Side-chain choices for a nanobody against a Vigna cupin domain

An exposed stretch of β-strands and loops poses a mixed chemical problem. Its aromatic and aliphatic side chains offer surface to bury, but among them lie lysines and backbone groups that need polar partners or continued access to water. The site considered here belongs to an (S)-ureidoglycine aminohydrolase cupin domain-containing protein from Vigna, and the binder is a nanobody.

Target sequence: MSNVIEKLGLKIIRNPPEEMLTELGVRQWTRWSCPPKSFHWIYGFKETCYILEGKVKITIKNESVEIVAGDLVVFPKGMSCTWDILVAVDKHFSYA

Starting nanobody: QVQLVESGGGLVQAGGSLRLSCAASGSSLSFLLMGWYRQAPGKERELVAAILTNGRTDYADSVKGRFTISRDNAKNTVYLQMNSLKPEDTAVYYCNFEPSGWYVTDDNPGQYWGKGTPVTVSS

The predicted pose of the binder on its target:
Amino acid sequence: MSNVIEKLGLKIIRNPPEEMLTELGVRQWTRWSCPPKSFHWIYGFKETCYILEGKVKITIKNESVEIVAGDLVVFPKGMSCTWDILVAVDKHFSYA
Amino acid sequence: QVQLVESGGGLVQAGGSLRLSCAASGSSLSFLLMGWYRQAPGKERELVAAILTNGRTDYADSVKGRFTISRDNAKNTVYLQMNSLKPEDTAVYYCNFEPSGWYVTDDNPGQYWGKGTPVTVSS
Repeated sequence: MSNVIEKLGLKIIRNPPEEMLTELGVRQWTRWSCPPKSFHWIYGFKETCYILEGKVKITIKNESVEIVAGDLVVFPKGMSCTWDILVAVDKHFSYA
Repeated sequence: QVQLVESGGGLVQAGGSLRLSCAASGSSLSFLLMGWYRQAPGKERELVAAILTNGRTDYADSVKGRFTISRDNAKNTVYLQMNSLKPEDTAVYYCNFEPSGWYVTDDNPGQYWGKGTPVTVSS
């Protein structure tokens, strides 16, 4: 079961159907992993990512949203945010 | 350790041009993304332009048509040609390189930043 959340400029599709992942080619995208850590990030390009494992709090200004395994997330170009990785992350991503 | 060094900043009259460059040294890393960002006093750092290894570019709307980003992969160097400069372009300009690597550690923070090169555009 999937639902769509639009919050803080992020688009989050929770538990997208496998058909959507296949159509987008998600599992052929670049893989990225990071242990629990906090860091700042500014996006040079729009990034779409699919979270395989982990839990991350994304903070923009003073507001936060949590992304977790099974989330397909779109970060707009130019977004400045803090990643607080609470559980080690494993994801696919693309600059499309 | 990766060290990014910007150059080419300075004082220029409105309507003028500057060419910034930024080279990575002390490393044999490959970089997926190279970009230019800027920060005016009292403002947050903002995207100016970015370029991928394959040459695909993107620009902030405020600089489209005036600024051109390019890169030399063999030299691990990014360039920013700034034409038709305006006083609102006044800022410290920073280069940012994202390695082709896929993990973040203390020695690989996921994005490397230069120290910045000041650009002042006088009216």

All structures and effects described here are computed from models of the interface, and none is measured. Residues are numbered sequentially along each chain, not by an antibody scheme. Every substitution is in the nanobody, and each mutant is built on and compared with the baseline, the best design up to that point.

1. L32I alters a CDR1 leucine that rests against target F93 and Y95. Predicted binding is essentially unchanged. Isoleucine keeps the contact with Y95 but loses F93, and a backbone hydrogen bond between binder W102 and target S33 also disappears. An aliphatic side chain of the same size seems adequate here.

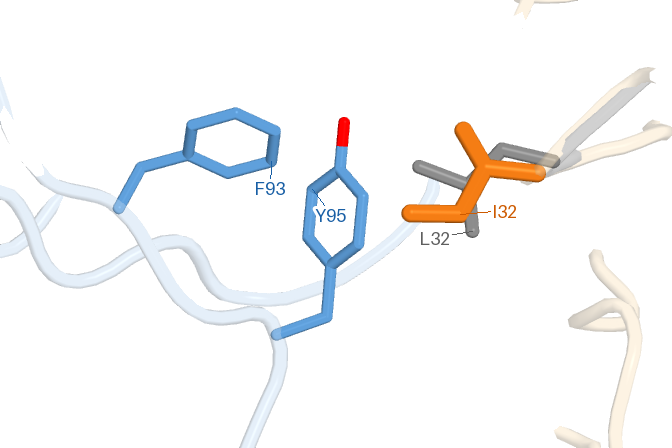
L32I beside target F93 and Y95, with the old side chain gray, the new one orange and target residues blue. Only one of the repeated predictions is pictured each time, with dashes for its possible hydrogen bonds; a bond that most other predictions lack is treated as absent in the text.

2. T57M/P109Y replaces two marginal residues, a CDR2 threonine grazing target F45 and a CDR3 proline grazing target W41. The mutant is predicted to bind worse. M57 remains marginal, while Y109 lies against target K37 and F39 and forms a backbone hydrogen bond to W32. The bond from binder W102 is lost. Removing proline may loosen the loop, although the two substitutions cannot be separated.

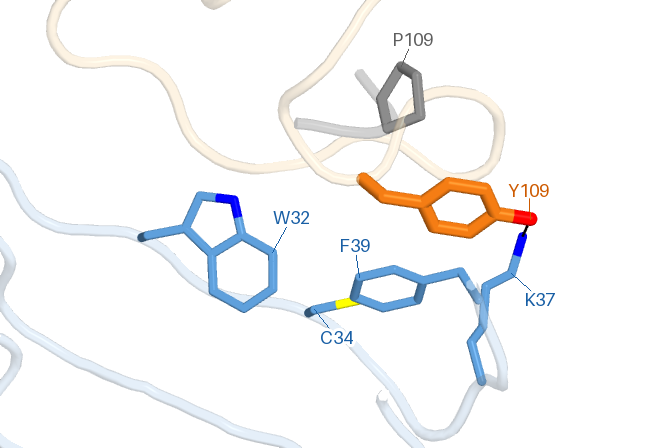
P109Y with target W32, C34, K37 and F39, the old binder superimposed on the new pose.

3. R56H changes a CDR2 arginine that lies on target F45 and hydrogen-bonds to the backbone of Y95. The mutant scores level with the baseline. The shorter histidine loses that bond and hardly reaches F45. Elsewhere, binder Y37 gains a bond to the target G44 backbone and binder W102 loses its own. The arginine's contacts appear dispensable, or readily offset.

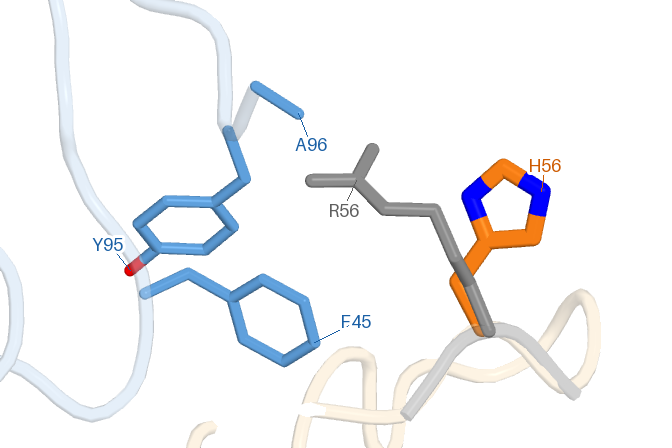
R56H near target F45, Y95 and A96.

4. L52Q/P109E exchanges the CDR2 leucine covering target F45 and Y95, together with the proline near target W41. The pair is predicted to impair binding. Q52 retains only F45, and E109 meets target F39. The hydrogen bonds from binder R56 and W102 are lost, as is the contact of binder V104 with target C34. A polar amide plausibly covers two aromatic rings less well than leucine, but the proline's removal could also be responsible.

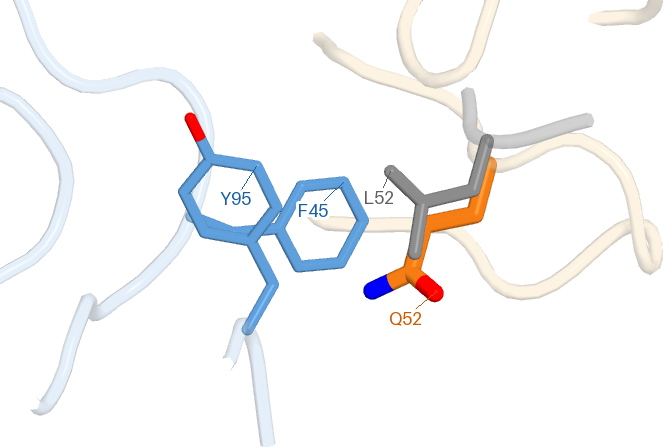
L52Q with target F45 and Y95.

5. D106M replaces a CDR3 aspartate at the fringe of target K37. Predicted binding stays about the same. Residue 106 now hydrogen-bonds to K37 through its backbone, binder P109 engages target W32 and F39, and binder Y37 bonds to the target G44 backbone. These additions bring no net gain, and the acidic side chain seems to have contributed little.

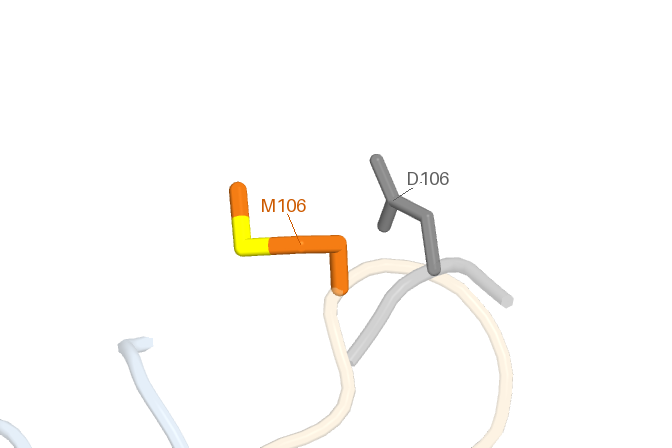
D106M, with the old binder superimposed on the new pose and no target residue near enough to draw.

6. R56F/V104M combines a change to the arginine at target F45 and Y95 with one to the CDR3 valine against target W32, C34 and K37. The mutant scores neither above nor below the baseline. F56 only brushes F45. M104 keeps W32 and C34, trades K37 for F39 and pairs its backbone with target S33. Unless opposing effects cancel, both positions have some latitude.

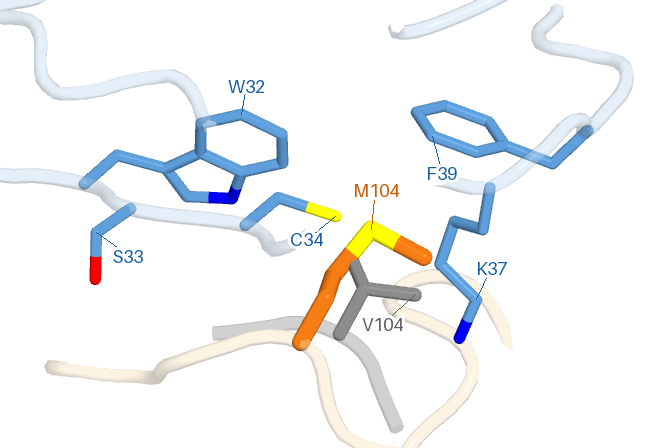
V104M among target W32, S33, C34, K37 and F39.

7. Q111N shortens a CDR3 glutamine that contacts target W41 and hydrogen-bonds to the backbone of I42. This mutant is predicted to bind better and becomes the baseline. Asparagine stays against W41 but gives up the bond. A shorter amide may be easier to accommodate in this loop, but the contacts do not explain the gain.

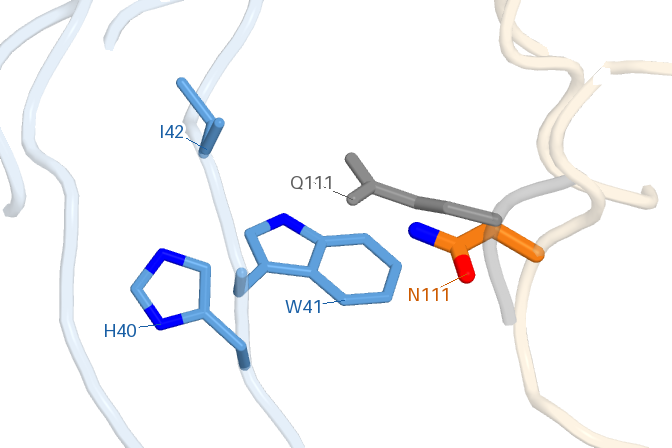
Q111N beside target H40, W41 and I42.

8. L33D/D106E alters the CDR1 leucine lying on target F45 and Y95 and the aspartate bordering target K37. Predicted binding is greatly reduced. The complex cannot be modelled reliably, so no new contacts can be assigned. Suspicion falls on L33D, because burying a carboxylate against aromatic rings is costly, though it is not tested alone.

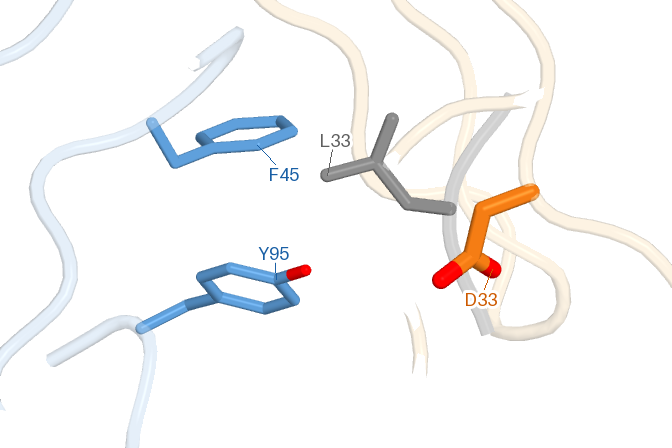
L33D with target F45 and Y95.

9. D58W replaces a CDR2 aspartate that touches target F45 and forms a salt bridge with K77. The mutant scores far below the baseline. Tryptophan contacts target G44, F45 and K77, but the salt bridge goes. In the binder framework, Y37 loses a hydrogen bond to target I42, R45 loses contact with I42, and L47 leaves G44. The bulky ring probably wedges the framework away from the target.

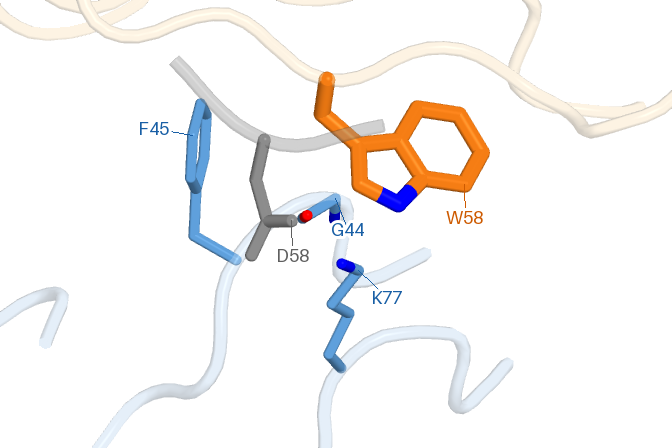
D58W against target G44, F45 and K77.

10. P109V changes only the CDR3 proline, which in this baseline just reaches target K37. The substitution is predicted to impair binding. Valine settles on target F39 and W41, while binder N111 shifts from W41 to F39 and binder Y37 loses its bond to target I42. All three mutants lacking P109 score lower, suggesting that its ring helps shape the loop despite making little contact.

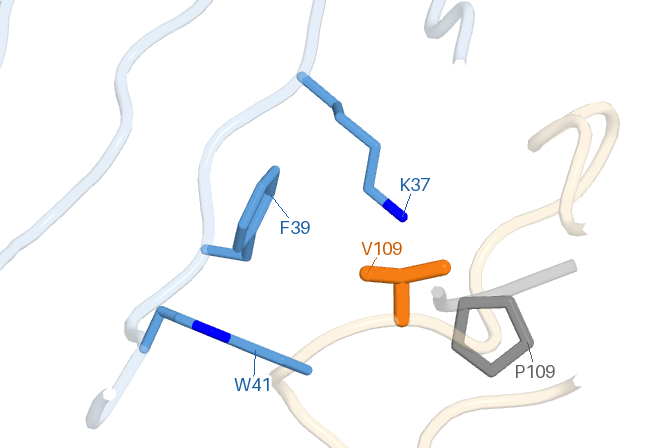
P109V near target K37, F39 and W41.

11. T105I replaces a CDR3 threonine that now makes only glancing contact with target K37. Predicted binding is reduced. Isoleucine lies against target W32 and S33, while binder V104 loses W32 and binder Y103 loses S33. The new side chain seems to displace its neighbours without adding useful surface.

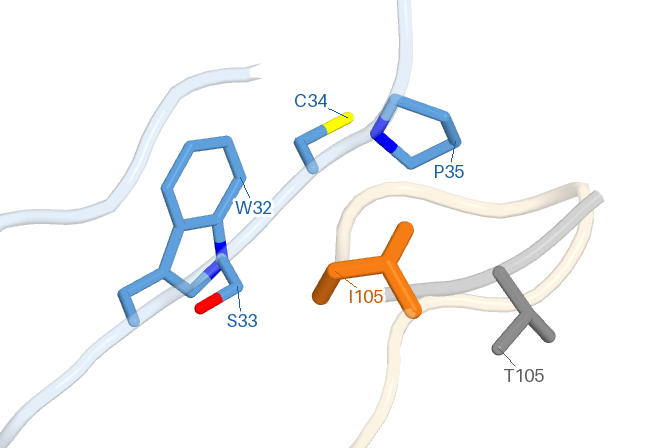
T105I with target W32, S33, C34 and P35.

12. L32F puts an aromatic ring in place of the leucine against target F93 and Y95. The mutant is predicted to bind much worse. No dependable pose emerges to show why. Since isoleucine is tolerated, the likely limit is size or shape, with too little room for a rigid ring.

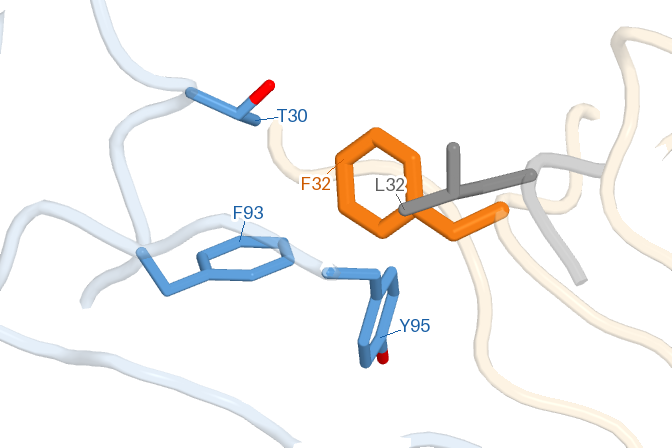
L32F near target T30, F93 and Y95.

13. D58S/D106E changes the aspartate that touches target F45 and pairs with K77, along with the aspartate bordering target K37. Predicted binding is improved, and both substitutions enter the baseline. S58 hydrogen-bonds to the target G44 backbone and keeps F45, binder L47 gains contact with K77, and binder Y103 leaves target S33. E106 has no persistent partner. A small hydroxyl side chain plausibly fits where tryptophan does not, although neither substitution is isolated. The salt bridge is evidently not essential, and the presence of D106E here strengthens the case against L33D in mutant 8.

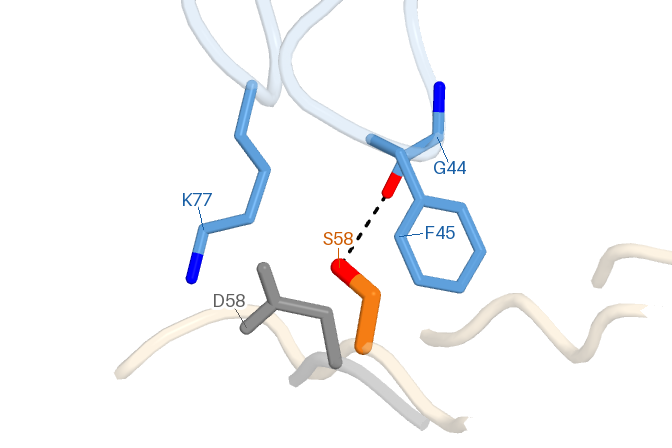
D58S with target G44, F45 and K77.

14. G110P replaces a CDR3 glycine that scarcely meets target W41. The mutant scores above the baseline and takes its place. Proline sits against target F39 and W41, binder V104 adds contact with target P35, and binder T105 makes a backbone hydrogen bond to target K37. The ring probably both supplies nonpolar surface to the aromatic pair and restrains a flexible backbone.

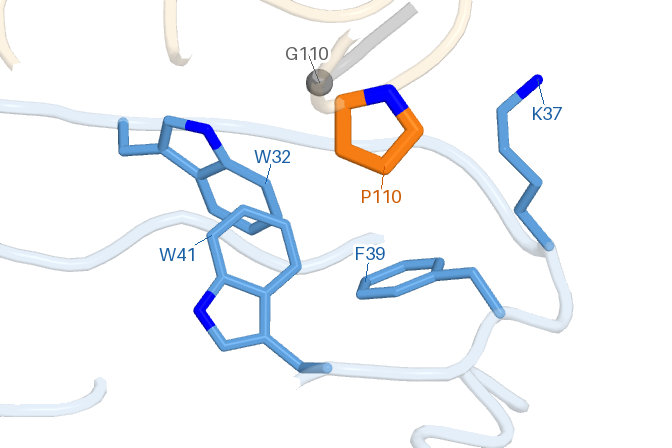
G110P among target W32, K37, F39 and W41.

15. L33Y/P110Y introduces tyrosines for the leucine on target F45 and Y95 and the proline on target F39 and W41. Together they are predicted to impair binding severely. Y33 spreads over target W41, G44, F45 and Y95 and bonds to the G44 backbone, and Y110 extends to W32. Binder E98, however, no longer lies against W41 or Y95. Crowding of E98 or loss of the proline's restraint could outweigh the added contacts, and either substitution may be at fault.

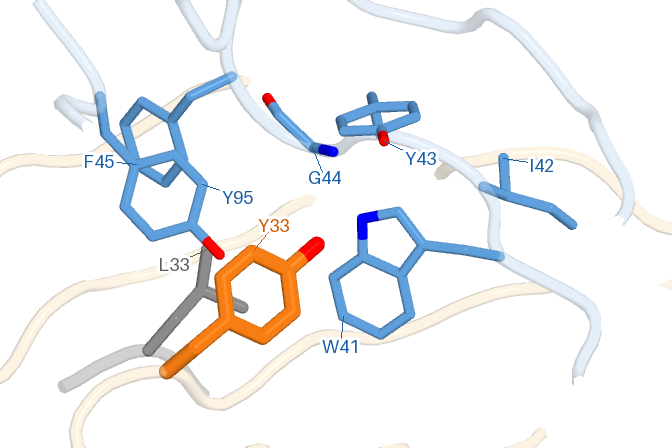
L33Y with target W41, I42, Y43, G44, F45 and Y95.

16. Y103N replaces a CDR3 tyrosine resting on target R31. The mutant is predicted to bind about as well as the baseline. Asparagine hydrogen-bonds to target S33 instead, so a polar contact can apparently stand in for the ring.

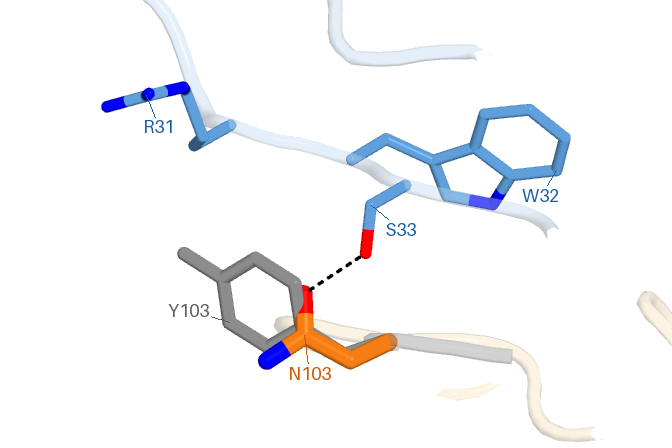
Y103N near target R31, W32 and S33.

17. N111Q restores the original glutamine in place of the asparagine against target W41. Predicted binding shows no clear change. Glutamine keeps W41 and bonds to the target H40 backbone. The earlier advantage of asparagine may therefore depend on context, since the adjacent binder residue is now proline. N111 is retained.

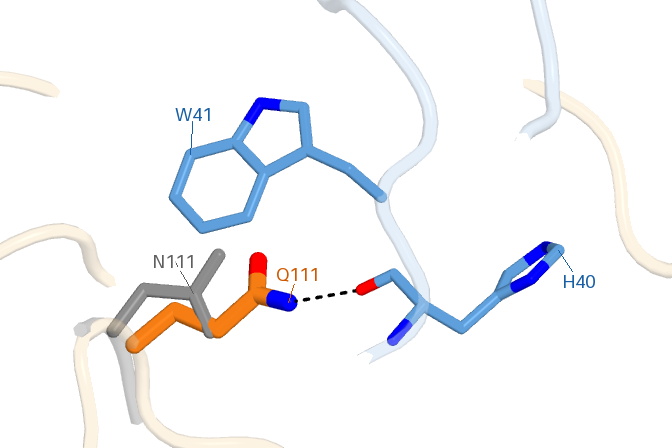
N111Q beside target H40 and W41.

18. V104I/T105D changes the valine that contacts target W32, C34, P35 and K37 and pairs with the S33 backbone, plus the threonine whose backbone bonds to K37. The mutant scores about the same as the baseline. I104 keeps W32, C34 and the S33 bond but loses P35 and K37. D105 preserves the backbone bond to K37, and binder E106 adds another. Such bonds need no particular side chain, which may explain the tolerance.

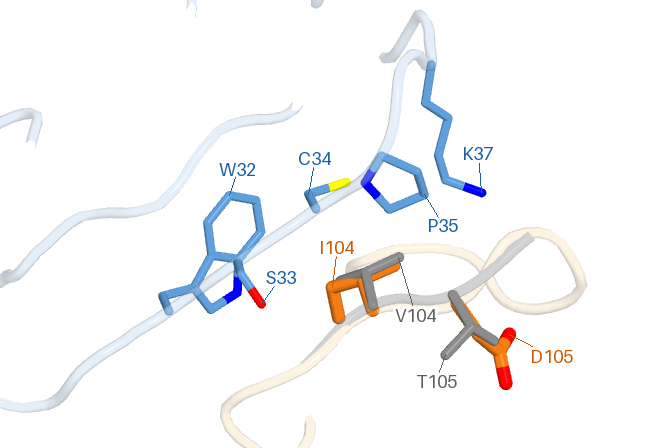
V104I/T105D along target W32, S33, C34, P35 and K37.

The best design overall is mutant 14, which carries D58S/D106E/G110P/Q111N. It is predicted to bind far better than the starting nanobody, and its interface is modelled with confidence.

Final nanobody: QVQLVESGGGLVQAGGSLRLSCAASGSSLSFLLMGWYRQAPGKERELVAAILTNGRTSYADSVKGRFTISRDNAKNTVYLQMNSLKPEDTAVYYCNFEPSGWYVTEDNPPNYWGKGTPVTVSS

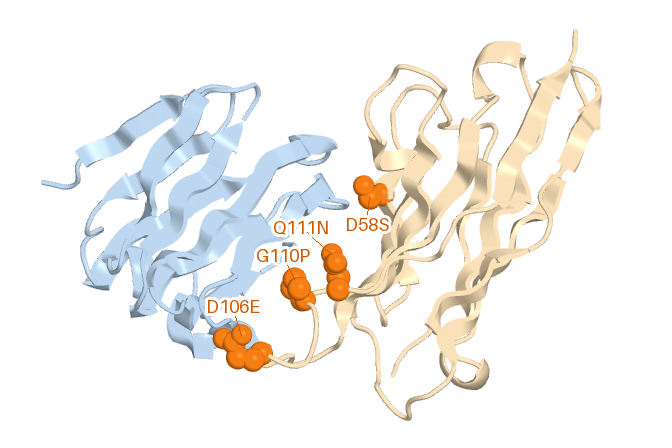
The whole final complex, with the target pale blue, the binder pale orange and side chains that differ from the start as orange spheres.

The predictions favor compact nonpolar cover for the target's aromatic residues. Binder L32, L33 and L52 cover the patch formed by target F45, F93 and Y95, with isoleucine an acceptable alternative at 32, while binder E98 contacts W41 and bonds to Y95. Target F39 and W41 suit proline at binder position 110, best accompanied by P109 and an amide at 111. Near target G44, a small polar residue at 58 is favored, leaving binder Y37, R45 and L47 seated along target I42 and G44. The target segment from W32 to K37 accepts an aliphatic residue at 104 and backbone hydrogen bonds from CDR3, while binder positions 56, 103 and 106 are comparatively permissive.

The predictions argue against large rings at 32 and 58, isoleucine at 105 and replacement of P109. Less certainly, since these changes come only in pairs, they also disfavor aspartate or tyrosine at 33, glutamine at 52 and tyrosine at 110. Throughout, added contacts are a poor guide to predicted binding when they displace those already in place.